# Nanobody edits against a Virgibacillus DUF1811 family protein

The target was a DUF1811 family protein from Virgibacillus.

Target sequence: MAHPYKRYSIEQLQAEEELLREKLQKAEALGQRNYIAVHRRKIEIVRSYMLDASAFRPGDMRELKEDHEHYFKIDEVSGVVAWGHRIHKGNHETSGEREAVLLDLLGEKSK

Starting nanobody, numbered sequentially: EVQLVESGGGLVQAGGSLRLSCVASGIELRVGLMAWYRQPPGNERDWVATILGSRTKYADSVKGRFTVSRDNAKNTLYLQMNSLEPEDTATYYCWDHYRYIWGQGTLVTVSS

In silico complex, binder last:
Amino acid sequence: MAHPYKRYSIEQLQAEEELLREKLQKAEALGQRNYIAVHRRKIEIVRSYMLDASAFRPGDMRELKEDHEHYFKIDEVSGVVAWGHRIHKGNHETSGEREAVLLDLLGEKSK
Amino acid sequence: EVQLVESGGGLVQAGGSLRLSCVASGIELRVGLMAWYRQPPGNERDWVATILGSRTKYADSVKGRFTVSRDNAKNTLYLQMNSLEPEDTATYYCWDHYRYIWGQGTLVTVSS
Repeated sequence: MAHPYKRYSIEQLQAEEELLREKLQKAEALGQRNYIAVHRRKIEIVRSYMLDASAFRPGDMRELKEDHEHYFKIDEVSGVVAWGHRIHKGNHETSGEREAVLLDLLGEKSK
Repeated sequence: EVQLVESGGGLVQAGGSLRLSCVASGIELRVGLMAWYRQPPGNERDWVATILGSRTKYADSVKGRFTVSRDNAKNTLYLQMNSLEPEDTATYYCWDHYRYIWGQGTLVTVSS
């Protein structure tokens, strides 16, 4: 499924987020777990397009919103994803394989 | 603590200019969608301008007179207001859309 948010105006991105949040609220009220997951992911994508990708740079160590045990070390930014590796906060070892993370899921720089 | 603090408001005669500043602390201001809003006395808060990276958009009532910009080194968002009119009298607010954070506001009064 393609999301052509790349070509959306600022107004279209804002309208899409508002619509998706309304759909999410309805899915939550009805207990529709699959729709909840789909709408949440779409919100993460549209919000990533509301970020200035140039503020995310290779070499950055960033917090992860859904993983408090690791930093994410960026090695490349492509569109609305950052490529890199998770780095364990306690021992500074690289964890897992190279992965792409939506910019919306990154937090503030640690270094 | 994350805060947005506006400044630069004041009393100015019609036809004059002011530059408003919004300084962020505890966050990188440049990262997400930012906006200026204003609230005229006794009225609702109205959208003025939006900035995301190099992209900007303005309300029709301020086009050609107002310019939103950003100084990333100073972590500051600006609103340059030229050719001010009495109808521009309002409290001006900085809005971080991505984080849903309002500043405290700065009052602009334009006298005839």

All structures and effects described here came from computational prediction, and none was measured.

## CDR1 and CDR3 contacts

The V31H edit replaced a CDR1 valine that packed against target Leu51 and Phe56 and made a backbone hydrogen bond with Asp52. Predicted affinity fell sharply relative to the starting design. The mutant could not be placed reliably, perhaps because a polar ring suited this hydrophobic patch poorly.

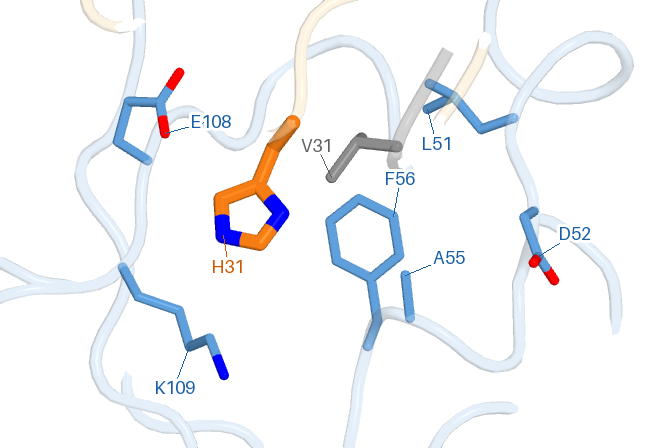
V31H near target Leu51, Asp52 and Phe56, with the old side chain gray, the new one orange and target residues blue. Only one of the repeated predictions is pictured each time, with dashes for its possible hydrogen bonds; the text counts only contacts that most of the models share.

V31N put a small amide in place of the same valine. The predicted effect was much weaker binding. The binding mode was again uncertain, suggesting that polarity was unwelcome even without much added bulk.

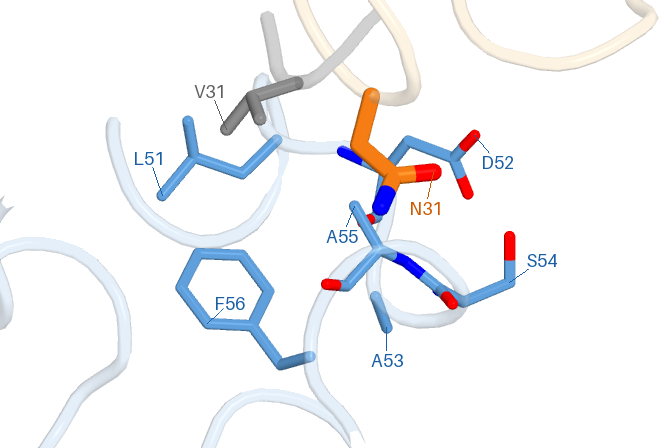
V31N laid onto the earlier pose, near target Leu51, Asp52 and Phe56.

R99I removed a CDR3 arginine that formed a salt bridge with target Glu108. The complex was predicted to be far looser than with the starting design. No dependable pose emerged, possibly because isoleucine could not pair with the carboxylate.

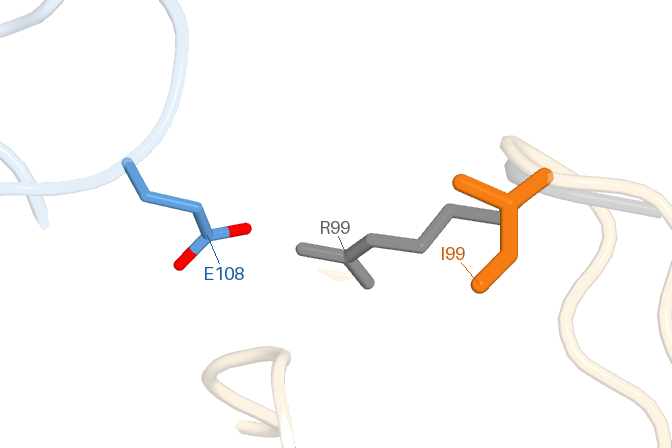
R99I laid onto the earlier pose, beside target Glu108.

L33W+Y100L changed two loops. Binder Leu33 had packed against target Ile10 and Gln14 and made a backbone hydrogen bond with Met50, while binder Tyr100 had hydrogen-bonded to target Glu17. With both edits applied, computed binding was much reduced. The pose was unresolved. Tryptophan may have crowded the interface, but the edits were not tested separately.

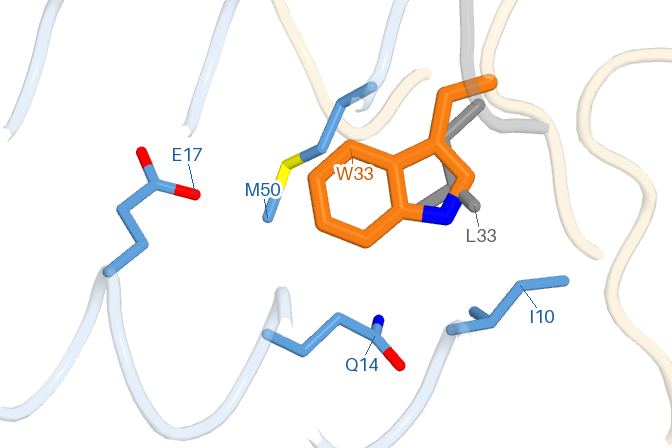
L33W laid onto the earlier pose, near target Ile10, Gln14 and Met50.

H97M+Y98R altered adjacent CDR3 residues. His97 had hydrogen-bonded to target Glu17, while Tyr98 had packed against target Arg47, Leu51 and Asp104 and hydrogen-bonded to Arg47, Lys65 and Asp104. The pair was expected to weaken the complex greatly. No convincing arrangement was found, and this mutant alone could not show which edit was responsible.

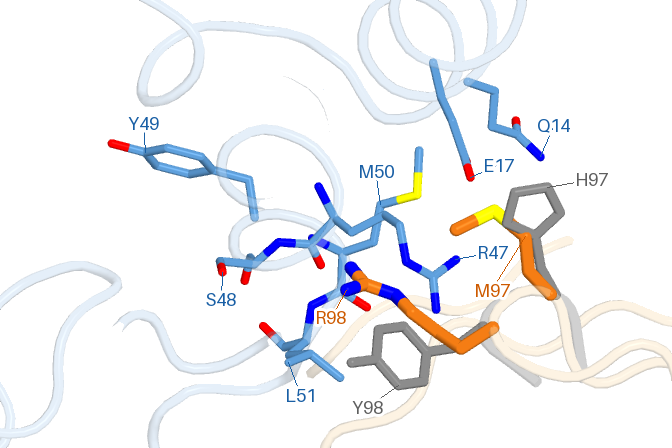
H97M+Y98R laid onto the earlier pose, near target Glu17, Arg47 and Leu51.

R30Y+Y98E replaced that tyrosine along with CDR1 Arg30, which rested on target Ala55 near the like-charged Lys109. Modelled binding was essentially unaltered, and the starting design was kept. The new Tyr30 only grazed target Asp52, while binder Glu98 retained the backbone bond to target Arg47 and the packing on Leu51. Relief of repulsion at position 30 may have offset the lost contacts.

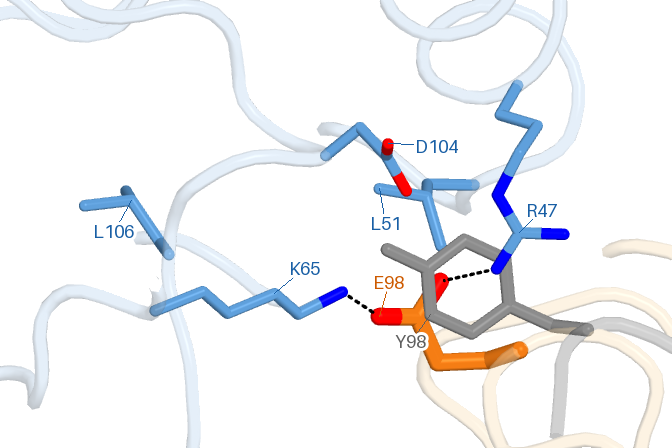
Y98E near target Arg47, Leu51, Lys65 and Asp104.

## CDR1 and CDR2 around target Asp52

G53K added a side chain to a CDR2 glycine that had hardly reached target Asp52. Predicted affinity improved, and this mutant became the best design so far. The lysine packed against Asp52, and binder Arg30 gained a salt bridge to that aspartate and a hydrogen bond to target Ser54 while leaving Lys109. Better charge matching around Asp52 probably helped.

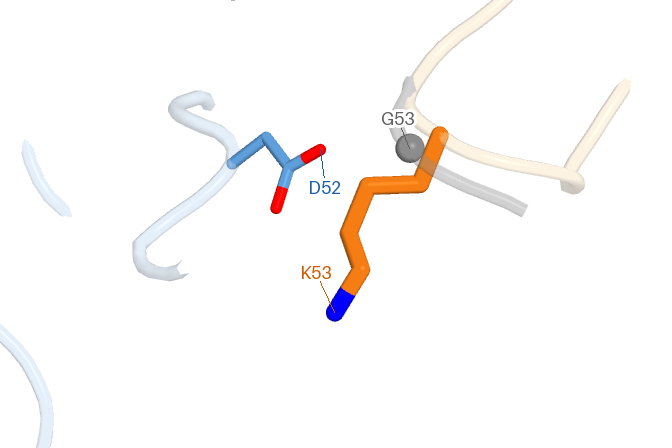
G53K beside target Asp52.

V31R replaced the valine that still contacted target Phe56 and the Asp52 backbone. The expected effect was much weaker binding than with the best design so far. No reliable pose remained. Despite the nearby aspartate, a long, charged side chain apparently could not substitute for compact hydrophobic packing.

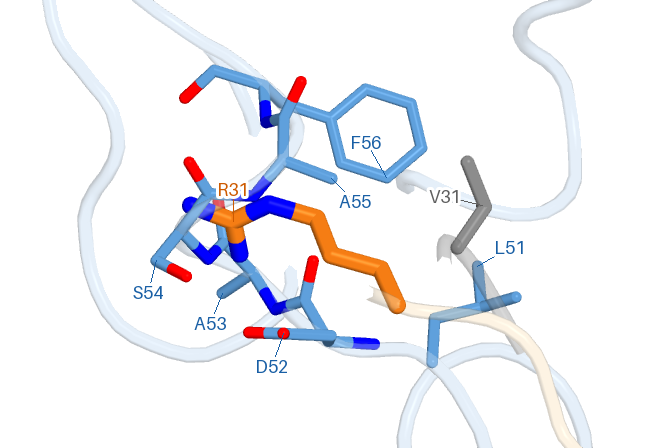
V31R laid onto the earlier pose, near target Leu51, Asp52 and Phe56.

L52F enlarged a CDR2 leucine packed against target Ile10, Met50 and Leu51. The resulting complex was predicted to be looser. Phenylalanine touched the same three residues, but binder Arg30 lost its bonds to target Asp52 and Ser54, and binder Leu33 left target Gln14. The ring may have displaced CDR1.

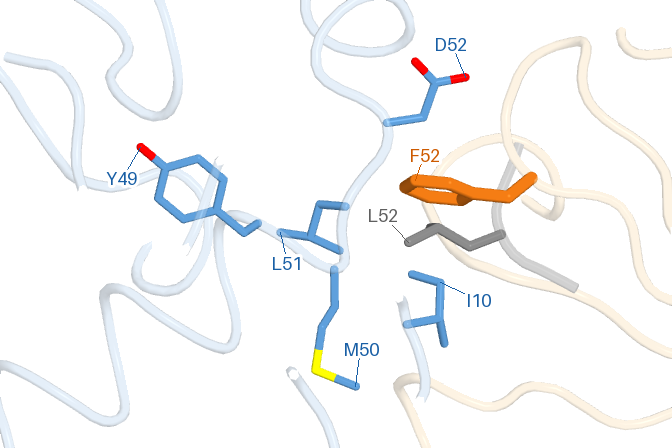
L52F near target Ile10, Met50 and Leu51.

R30H replaced the arginine that now bonded to target Asp52 and Ser54 and rested on Ala55. With this edit, computed binding was reduced. Of those contacts, histidine kept only Ala55, probably lacking the reach and charge needed for the others.

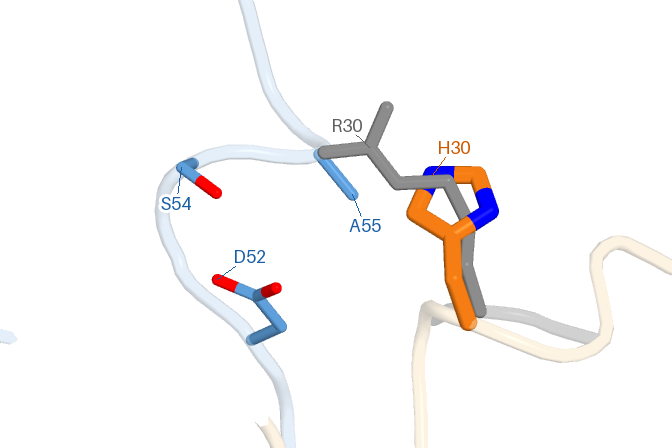
R30H near target Asp52, Ser54 and Ala55.

## CDR3 and the neighbouring loops

R99D reversed the charge of the binder residue paired with target Glu108. It was expected to weaken the complex severely. The mutant had no trustworthy pose, consistent with the loss of a salt bridge and possible repulsion between carboxylates.

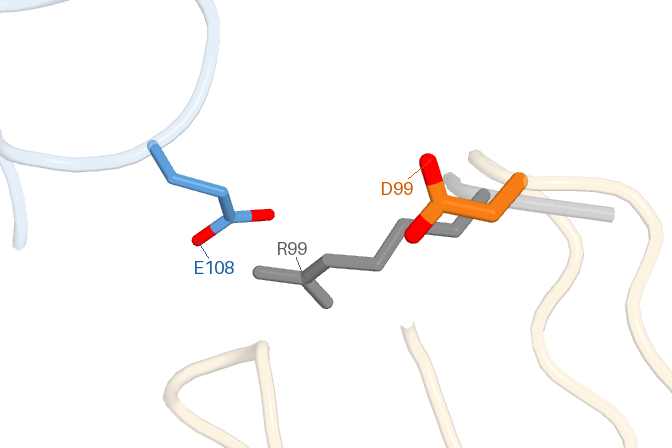
R99D laid onto the earlier pose, beside target Glu108.

K57R+Y100D changed CDR2 Lys57, which formed a salt bridge with target Glu11, and CDR3 Tyr100, which by then hydrogen-bonded to target Glu17, Arg21 and Arg47 and packed on Arg47. Modelled binding improved, and both edits were carried forward. Binder Arg57 kept the salt bridge, Asp100 made no persistent contact, and binder His97 gained packing and a hydrogen bond with target Arg47. The histidine may have taken over part of the tyrosine's role, although neither edit could be credited alone.

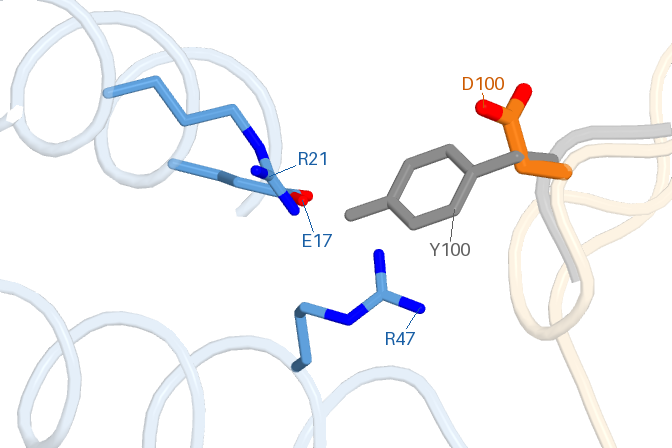
Y100D near target Glu17, Arg21 and Arg47.

V31Q+R99Y replaced the valine contacting target Asp52, Ala55 and Phe56 and the arginine paired with target Glu108. Predicted affinity dropped far below that of the best design so far. The pose was uncertain. Given the earlier single edits at these positions, either change might have sufficed.

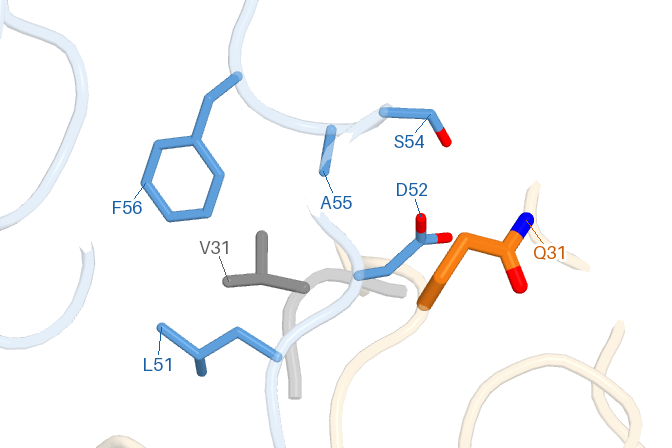
V31Q laid onto the earlier pose, near target Asp52, Ala55 and Phe56.

R30G+L52V shortened two binder residues: Arg30, which engaged target Asp52, Ser54 and Ala55, and Leu52, which touched target Ile10, Met50 and Leu51. The predicted effect was weaker binding. Glycine only brushed Asp52, valine reached only Ile10, and binder Leu33 lost its backbone bond to target Met50. Both truncations plausibly contributed.

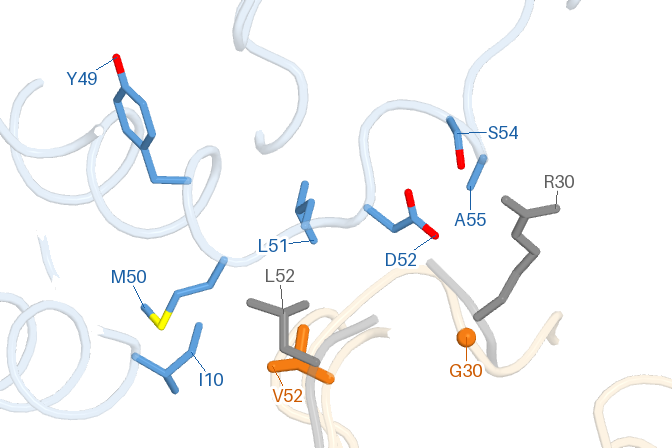
R30G+L52V near target Ile10, Met50, Leu51, Asp52 and Ser54.

G32S modified a CDR1 glycine in faint contact with target Met50 and Leu51. The complex was expected to be far looser. No pose was well supported, and such slight contacts did not explain the loss. The loop may have needed glycine's small size or backbone freedom.

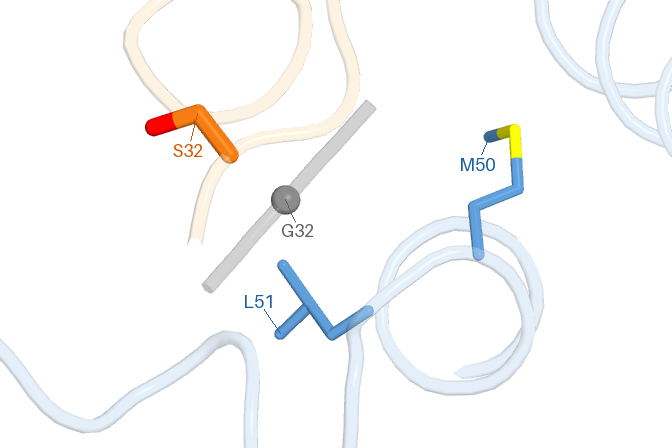
G32S laid onto the earlier pose, near target Met50 and Leu51.

Y98R replaced the CDR3 tyrosine that packed on target Leu51 and hydrogen-bonded to Arg47 and the Leu106 backbone. With this edit, computed binding was enhanced, and the mutant became the best design so far. Arginine preserved those contacts and added a salt bridge to target Glu108, which probably outweighed its proximity to target Arg62. This cast suspicion on H97M in the earlier pair, though that mutant had a different background.

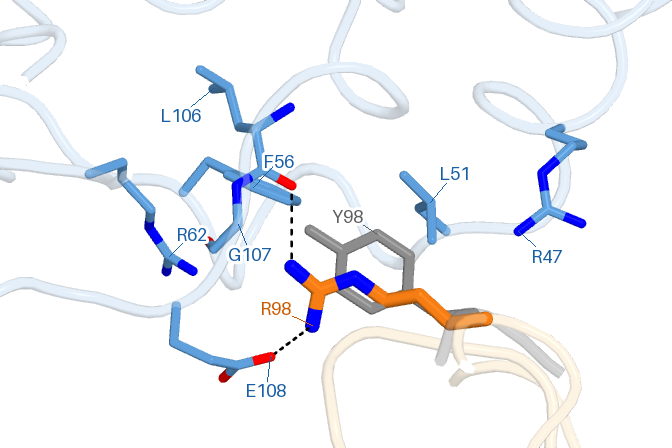
Y98R near target Arg47, Leu51, Arg62, Leu106 and Glu108.

## The whole interface

The best design overall carried G53K+K57R+Y98R+Y100D. It had a confidently modelled interface and was predicted to bind far better than the starting nanobody.

Final sequence: EVQLVESGGGLVQAGGSLRLSCVASGIELRVGLMAWYRQPPGNERDWVATILKSRTRYADSVKGRFTVSRDNAKNTLYLQMNSLEPEDTATYYCWDHRRDIWGQGTLVTVSS

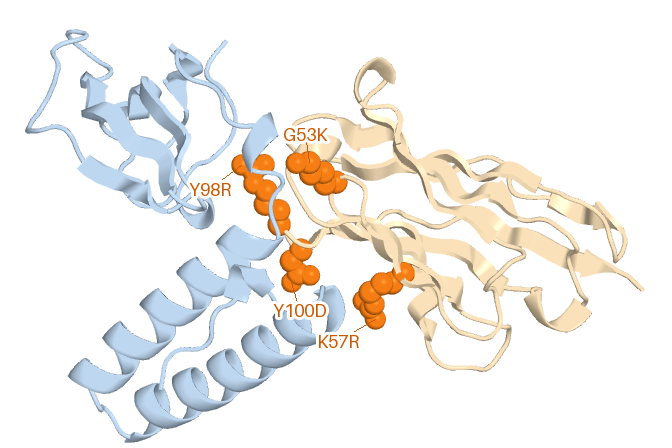
The final complex, with the target pale blue, the binder pale orange and side chains that differ from the start as orange spheres.

The predictions favored positive binder side chains facing the target's acidic residues: Arg30 and Lys53 at Asp52, and Arg98 and Arg99 at Glu108. Binder Arg57 near target Glu11 and Asp100 in place of tyrosine were supported only as a pair.

Between the charged sites, the predictions favored closely fitted binder residues: Val31 against target Ala55 and Phe56, glycine at 32, and Leu52 against target Ile10, Met50 and Leu51. Binder Leu33 at target Gln14 and His97 at target Glu17 and Arg47 also appeared worth keeping, although neither was edited alone.

The changes to avoid, according to the predictions, were polar or charged residues at binder position 31, even a small side chain at 32, an aromatic ring at 52, and loss of arginine at 99 or, once it paired with target Asp52, at 30.